Designing a minibinder against an Activator of Hsp90 ATPase homologue

The target is an Activator of Hsp90 ATPase homologue 1/2-like C-terminal domain-containing protein from Hyphomicrobiales.

Target sequence: MAEPVAIAETVHDERVMKASPARVYMAFADAEARKRWEPTPPDMEMRYGPSSFEVGAHEESEMIKDGEVMAAFDTRYIDILPEKRIVSSIRVKAGGQIMSCSQSTVELVPEGNGTRVICYEQVVWFGGQNMKKEHQEGWRTLLDGLQNEVEESAA

Starting binder: DDDDDDDDDDDDDEIIEKLIEIFDYLSKKIKKLTEESDKHKERLKLLKNQADYLLAQAFMYRGSPKSVISVLTEMIEELKKIEKEIEEEKKKKQ

Modelled complex:
């Protein structure tokens, strides 16, 4: 059986938040903040390696169901411009096989007393499924959580 | 009675439970068939890796657990074809 042909897409979403670029940036830079606002899978365990939010840093995690690793995530920070831009790459494996590789860019643009948060993701899937719709909804959900985090803390 | 403002959250929980049930069925079946045939192990490993990846991705993308359910259900049909091939191979050895 032949390997599936790689599928590539770009995903984009954006949102204006009532919080300063510094406040939004810290929601990404602070690992405890990320634990508060990022989704957690129900009935599964996330195992995290060491956190490091700096250029060239490497963050690993695993999603575990019933004692079995379902997916392994390898995140690397490619560039970080404080309060302005975060660029990272994410490699996802299942069963030792690479299933996707992506680069994500988050831009923080001042807009009035708030921030326009602009997200781009370039993703390649190797498992034969185009997941663009799922990734678009995923960014929307992520931005919902981020907005709640940064706007409630600003009150 | 379940028509209050939290109905969307309850519907999401039901969809997630269905996703996990379908995944568990598929995963268990793949493990069983892998033990019954060396010939099909690479094909079954690919199906397992695809299913594991889809499950992991479903929790990052709340807007489309139904599409993941649909894809997993289609994978069950592929698994049935492999099972039928294994049964036919056993008959030829007799």
């Amino acid at each position: 059986m032949a390997e599936p042909v790689a599928i590539a897409e770009t995903v984009h979403d954006e949102r204006v938040m009532k919080a300063s670029p510094a406040r939004v940036y810290m929601a990404f830079a602070d690992a405890e903040a990320r634990k508060r606002w990022e989704p957690t899978p129900p009935d599964m365990e996330m195992r995290y390696g060491p956190s490091s939010f700096e250029v060239g840093a490497h963050e690993e995690s695993e999603m575990i169901k019933d004692g079995e690793v379902m997916a392994a995530f390898d995140t690397r920070y490619i560039d970080i411009l404080p309060e302005k831009r975060i660029v990272s790459s994410i490699r996802v494996k299942a069963g030792g096989q690479i299933m996707s590789c992506s680069q994500s860019t988050v831009e923080l643009v001042p807009e009035g007393n708030g921030t326009r948060v602009i997200c781009y993701e370039q993703v390649v899937w190797f498992g034969g499924q185009n997941m663009k719709k799922e990734h678009q909804e995923g960014w929307r959900t992520l931005l919902d959580g981020l907005q709640n985090e940064v706007e409630e803390s600003a009150a | 009675d379940d028509d209050d403002d939290d109905d969307d959250d309850d519907d999401d929980d039901e969809i997630i439970e269905k996703l996990i049930e379908i995944f568990d069925y598929l995963s268990k079946k793949i493990k069983k068939l892998t033990e019954e045939s060396d010939k099909h192990k690479e094909r079954l490993k690919l199906l397992k890796n695809q299913a594991d990846y889809l499950l992991a991705q479903a929790f990052m993308y709340r807007g489309s657990p139904k599409s993941v359910i649909s894809v997993l259900t289609e994978m069950i049909e592929e698994l049935k074809k492999i099972e039928k091939e294994i049964e036919e191979e056993k008959k030829k050895k007799q």

Every structure here is computed, and every verdict on binding is a prediction drawn from a modelled interface, not a measurement.

What would you expect K45E, in the binder's second helix, to do to binding? Probably nothing: the candidate is predicted to match the starting design, which remains the baseline. Lys45 only grazes the target's Gly95, and glutamate finds no lasting partner, so charge seems to matter little here.

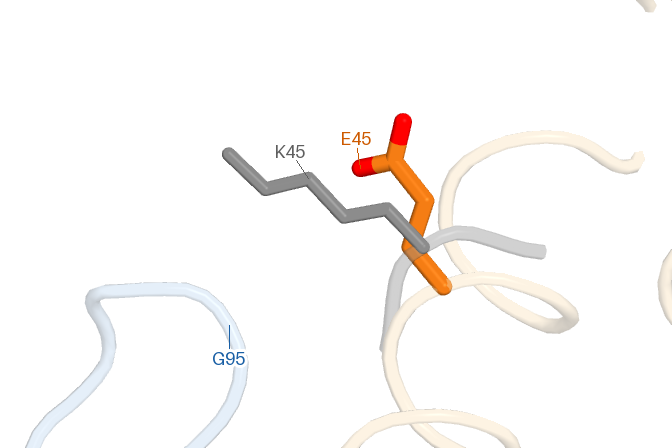
K45E near the target's Gly95, with the old side chain in gray, the new one in orange and target residues in blue. Dashes in these pictures mark polar contacts in a single prediction; the description keeps to bonds found in a majority of the models.

Should Q50K, further along that helix, be a priority? There is no particular reason, as predicted binding is about the same. Gln50 hydrogen bonds to the backbone of the target's Gly127, and lysine, another long hydrogen bond donor, does likewise. The baseline stands.

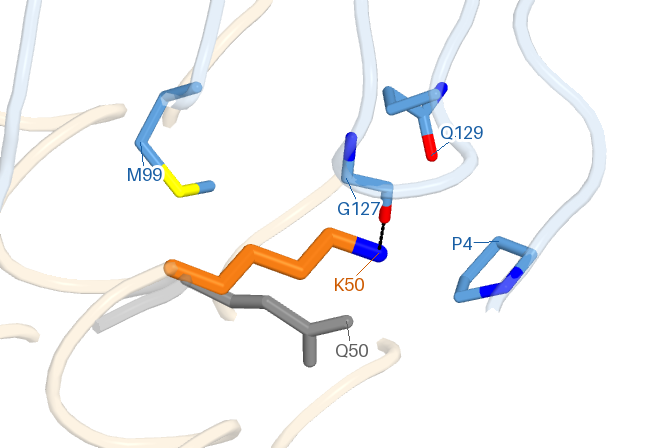
Q50K with the target's Met99, Gly127 and Gln129.

How would you characterise M60K, at the end of the second helix? It is favourable: predicted binding improves. Met60 rests against the target's Phe73. Lysine keeps that contact, adds one with Met46 and forms a salt bridge with Glu38. Its hydrocarbon stem can probably stand in for methionine while its charged tip reaches an acid that methionine cannot use. The binder's Gln50 also moves its hydrogen bond from Gly127 to Gln129. M60K joins the baseline.

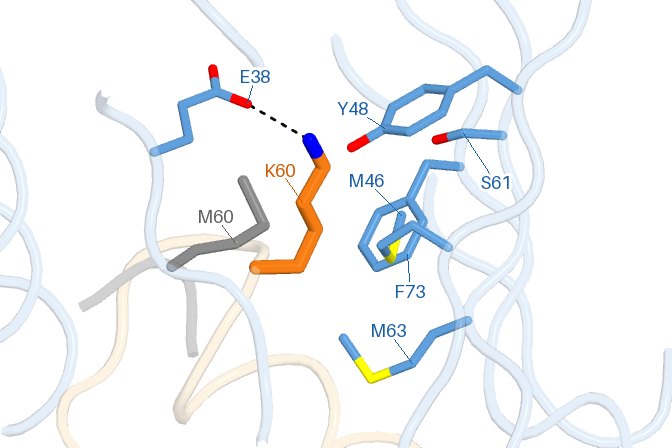
M60K with the target's Glu38, Met46, Tyr48 and Phe73, the old binder laid onto the new pose.

What is F59Q, one position earlier, likely to do? It probably weakens binding. Phe59 lies against the target's Pro41, Pro42 and Met44, and glutamine keeps the last two but loses Pro41. A polar amide is plausibly a poorer partner for this nonpolar patch than a flat ring. Phe59 stays.

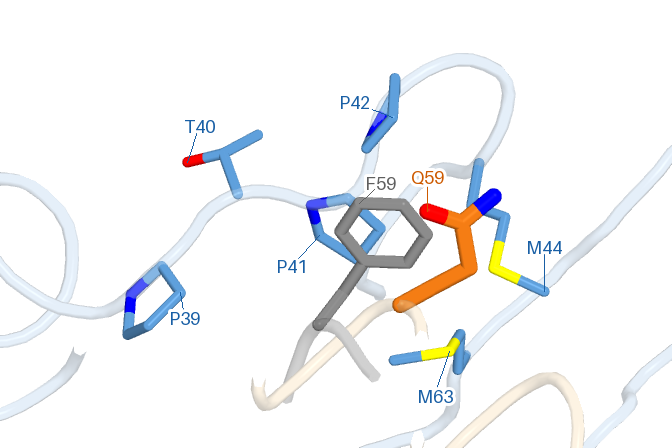
F59Q with the target's Pro41, Pro42, Met44 and Met63.

Is S67H, in the third helix, worth prioritizing? No, binding is predicted to fall. Ser67 touches the target's Glu134, and histidine adds a hydrogen bond to it. Elsewhere, though, the binder's Gln50 lets go of Gln129 in exchange for Gly127, and Ala56 loses the target's Met63. The larger side chain may shift how the binder sits, and it is not kept.

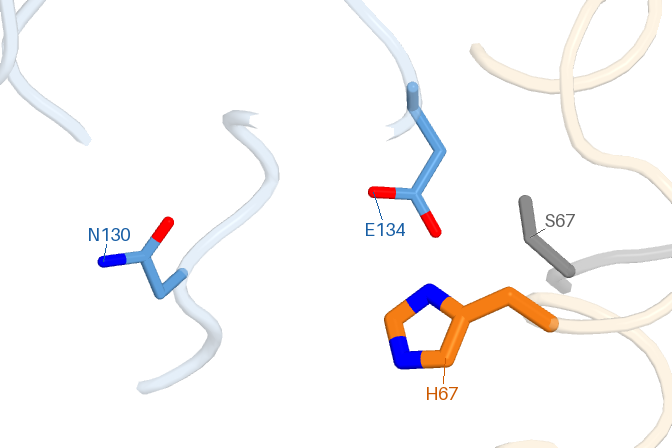
S67H with the target's Asn130 and Glu134, the old binder laid onto the new pose.

What is the effect of L55F, in the second helix? It is unfavourable, with weaker predicted binding. Leu55 fits against the target's Met44, Lys65 and Met70, while phenylalanine misses Met70. The binder's Lys60 also loses Met46, and its Tyr61 loses Ile90 and Val92. A rigid ring may be too bulky to let these neighbours settle, so leucine remains.

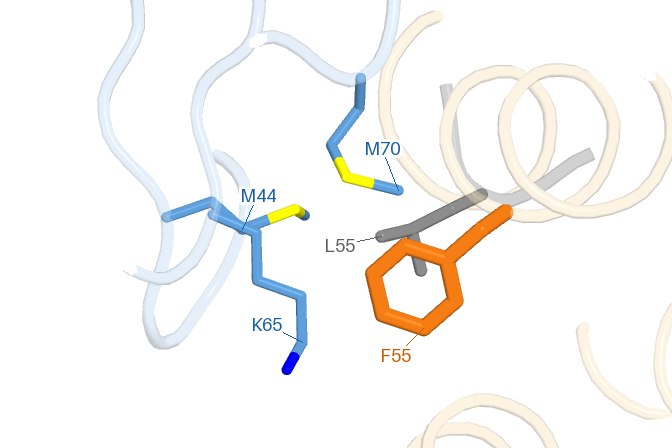
L55F with the target's Met44, Lys65 and Met70.

What would you expect from R62H, in the loop between the second and third helices? Binding probably weakens. Arg62 lies along the target's His135 and Trp139, whereas the shorter histidine only brushes Gly138. Next door, the binder's Tyr61 loses its contact with Val92 and its hydrogen bonds to Ser102 and Glu121. Arginine's reach seems to help seat the loop, and the baseline keeps it.

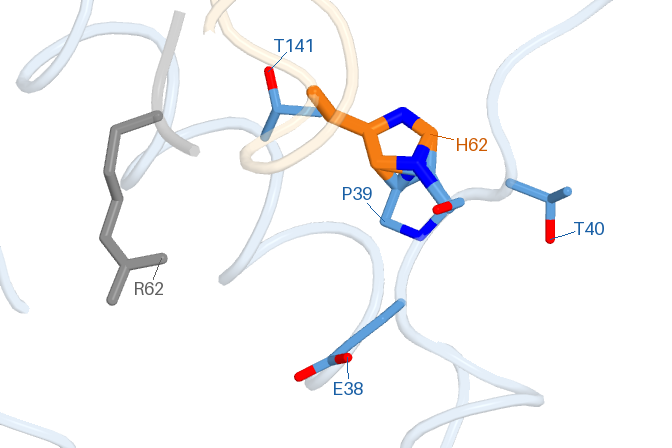
R62H with the target's Glu38, Pro39, Thr40 and Thr141, the old binder laid onto the new pose.

Should F59Y be near the top of the list? No, predicted binding drops. Tyrosine touches the same target residues as phenylalanine, Pro41, Pro42 and Met44, so its own contacts do not explain the result. The binder's Lys60 does lose its salt bridge with Glu38, and Leu55 loses Met70, hinting that even an added hydroxyl disturbs the fit. The candidate is dropped.

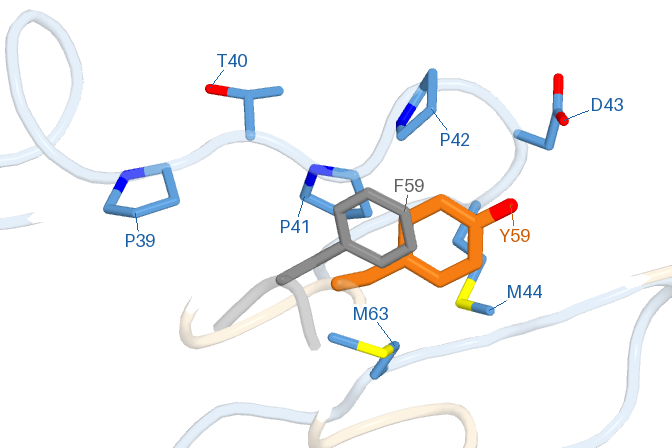
F59Y with the target's Pro41, Pro42, Asp43 and Met44.

How does G63L, in the binder's loop, affect binding? The modelled effect is unfavourable. Gly63 hardly meets the target's Glu134 and Gly138, while leucine presses against Glu134 and His135. Yet the binder's Tyr61 again loses Val92, Ser102 and Glu121. The loop may need glycine's small size or backbone freedom to place that tyrosine, and Gly63 is retained.

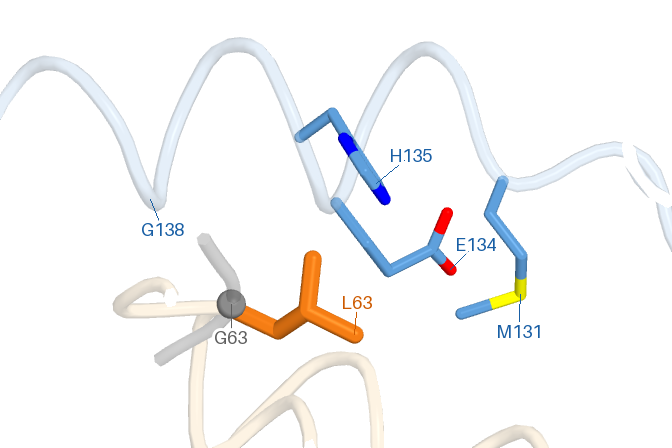
G63L with the target's Met131, Glu134, His135 and Gly138.

What might F59W do to the strength of binding? It probably lowers it. Tryptophan keeps phenylalanine's partners on the target, adds Thr40 and Met63, and hydrogen bonds to the Thr40 backbone. However, the binder's Leu55 loses Met70, and Tyr61 loses Val92 and its bond to Ser102. The local gain seems to come at the expense of the wider fit, so the baseline is unchanged.

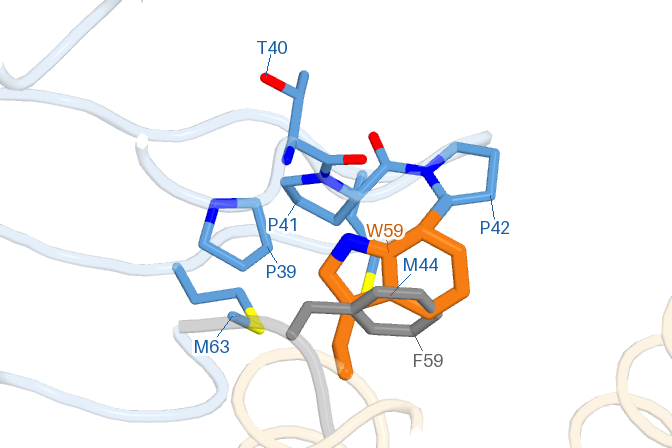
F59W with the target's Thr40, Pro41, Pro42, Met44 and Met63.

Should D52Y, in the second helix, be prioritized? Yes, binding is predicted to rise. Asp52 touches the target's Met70 but puts a negative charge close to Glu68. Tyrosine keeps Met70 and both lies against Glu68 and hydrogen bonds to it, turning a likely repulsion into an attraction. The binder's Lys48 gives up its salt bridge with Glu68, while Lys60 gains contact with Pro41 and a hydrogen bond to the target's Tyr48. The baseline now carries D52Y alongside M60K.

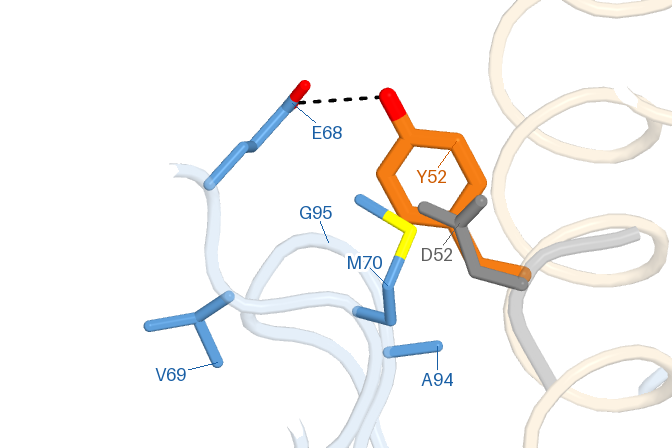
D52Y with the target's Glu68, Val69 and Met70.

With Tyr52 in place, how would you describe F59Q? It is strongly unfavourable: predicted binding falls a long way. This time glutamine reaches the same target residues as phenylalanine, Pro41, Pro42 and Met44, but the binder's Leu55 loses Met63 and Met70, and Gln50 loses its bond to Gln129. Touching the patch is apparently not the same as fitting it well. Phe59 stays.

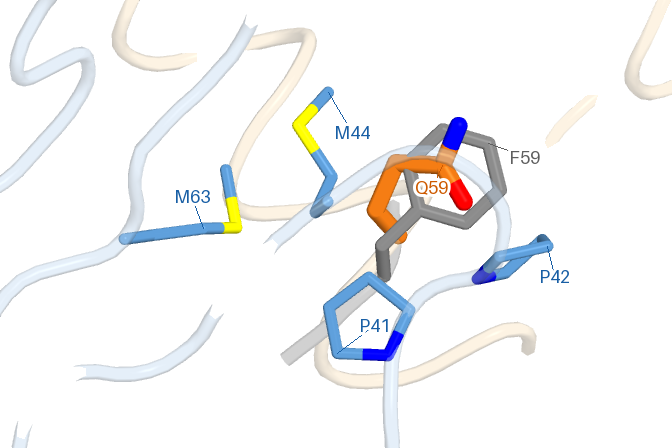
F59Q with the target's Pro41, Pro42, Met44 and Met63.

What would you expect of K48Q, a helical turn before Tyr52? It probably weakens binding. Lys48 now only skims the target's Gly95, and glutamine has no stable contact, so the direct contacts explain little. The binder's Tyr52 no longer lies against Glu68, and Lys60 loses Pro41. Lysine may help indirectly, perhaps through its charge near Glu68, and it is kept.

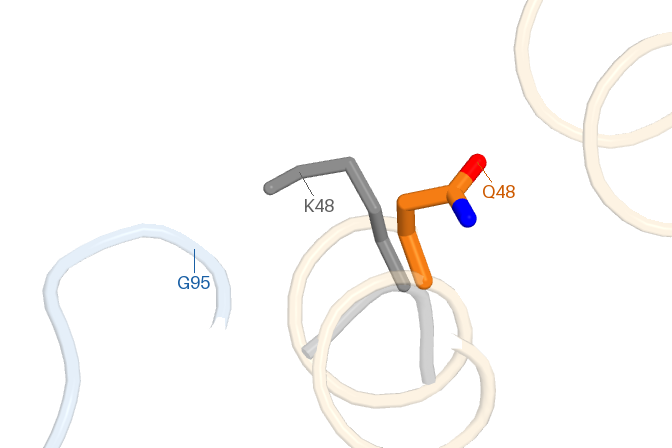
K48Q with the target's Gly95.

Does Q50K deserve priority on this baseline? Not especially, since predicted binding is again about the same. Gln50 touches the target's Met99, Gly127 and Gln129 and hydrogen bonds to Gln129. Lysine keeps only the hydrogen bond, which may be enough at this position. Glutamine stays.

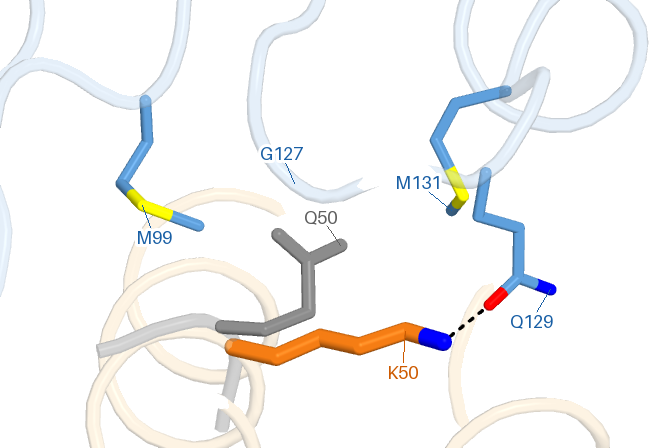
Q50K with the target's Met99, Gly127, Gln129 and Met131.

What is the effect of F59M? It is unfavourable, as modelled binding suffers. Methionine keeps the target's Pro41 and Met44 but swaps Pro42 for Met63, and the binder's Lys60 loses its salt bridge with Glu38. Being nonpolar is evidently not sufficient, which suggests that phenylalanine's shape matters too. The substitution is discarded.

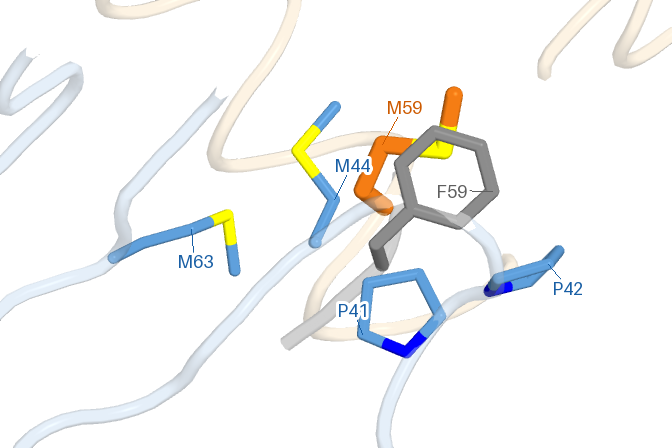
F59M with the target's Pro41, Pro42, Met44 and Met63.

What is Y61G, at the start of the loop, likely to do? It probably weakens binding. Tyr61 sits among the target's Phe73, Ile90, Val92 and His135 and hydrogen bonds to Ser102 and Glu121. Glycine gives up all of this for a faint touch on Leu142. The binder's Arg62 and Ser64 pick up contacts, but these apparently cannot replace a ring with a well-placed hydroxyl. Tyr61 remains.

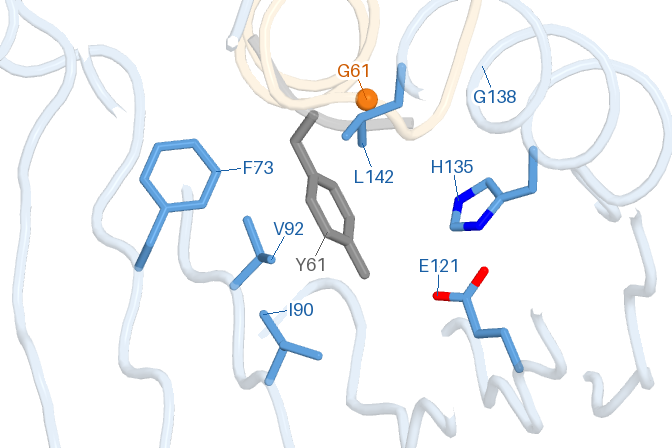
Y61G with the target's Phe73, Ile90, Val92, Glu121, His135 and Leu142.

Should F59A be a priority? No, binding is predicted to fall sharply. Alanine touches the target's Pro41, Met44 and Met63 but loses Pro42, and a methyl group covers far less surface than a ring. The binder's Lys60 also loses Pro41 and a hydrogen bond to the Pro39 backbone, suggesting again that Phe59 supports its neighbours. The baseline holds.

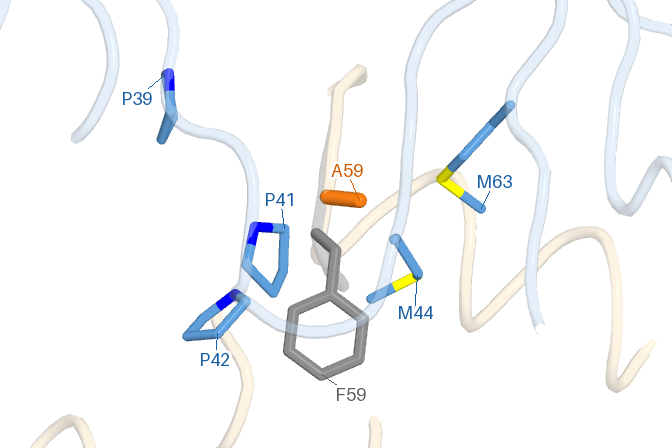
F59A with the target's Pro39, Pro41, Pro42, Met44 and Met63.

The best design overall carries M60K and D52Y. It is predicted to bind far better than the starting design, with a confidently modelled interface.

Final binder: DDDDDDDDDDDDDEIIEKLIEIFDYLSKKIKKLTEESDKHKERLKLLKNQAYYLLAQAFKYRGSPKSVISVLTEMIEELKKIEKEIEEEKKKKQ

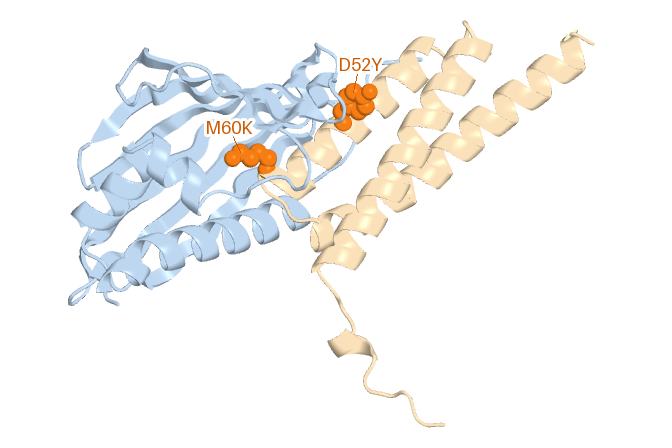
The final complex, with the target in pale blue, the binder in pale orange and the side chains that differ from the start as orange spheres.

The predictions favor an interface carried by the binder's second helix and the loop after it. Position 60 suits lysine, whose stem meets the target's Met46 and Phe73 while its charge pairs with Glu38. Position 52 suits tyrosine, which contacts Met70 and bonds to Glu68, and an acid there is best avoided. Position 59 calls for phenylalanine against Pro41, Pro42 and Met44, since every smaller, larger or more polar replacement tried is predicted to do worse. Position 55 prefers leucine to a ring among the target's methionines. The binder's Tyr53 also makes extensive contact, with Val92, Met99, Ser100 and Trp125, though no candidate tests it.

In the loop, the models favor Tyr61 for its nonpolar contacts and its bonds to the target's Ser102 and Glu121, the long Arg62 for reaching His135, Trp139 and Glu121, and glycine at position 63. The binder's Ser67 and Lys48 are also better left alone, while position 45 tolerates a charge reversal and position 50 accepts glutamine or lysine. Above all, the predictions argue against added bulk that wins a local contact while loosening Leu55, Lys60 or Tyr61.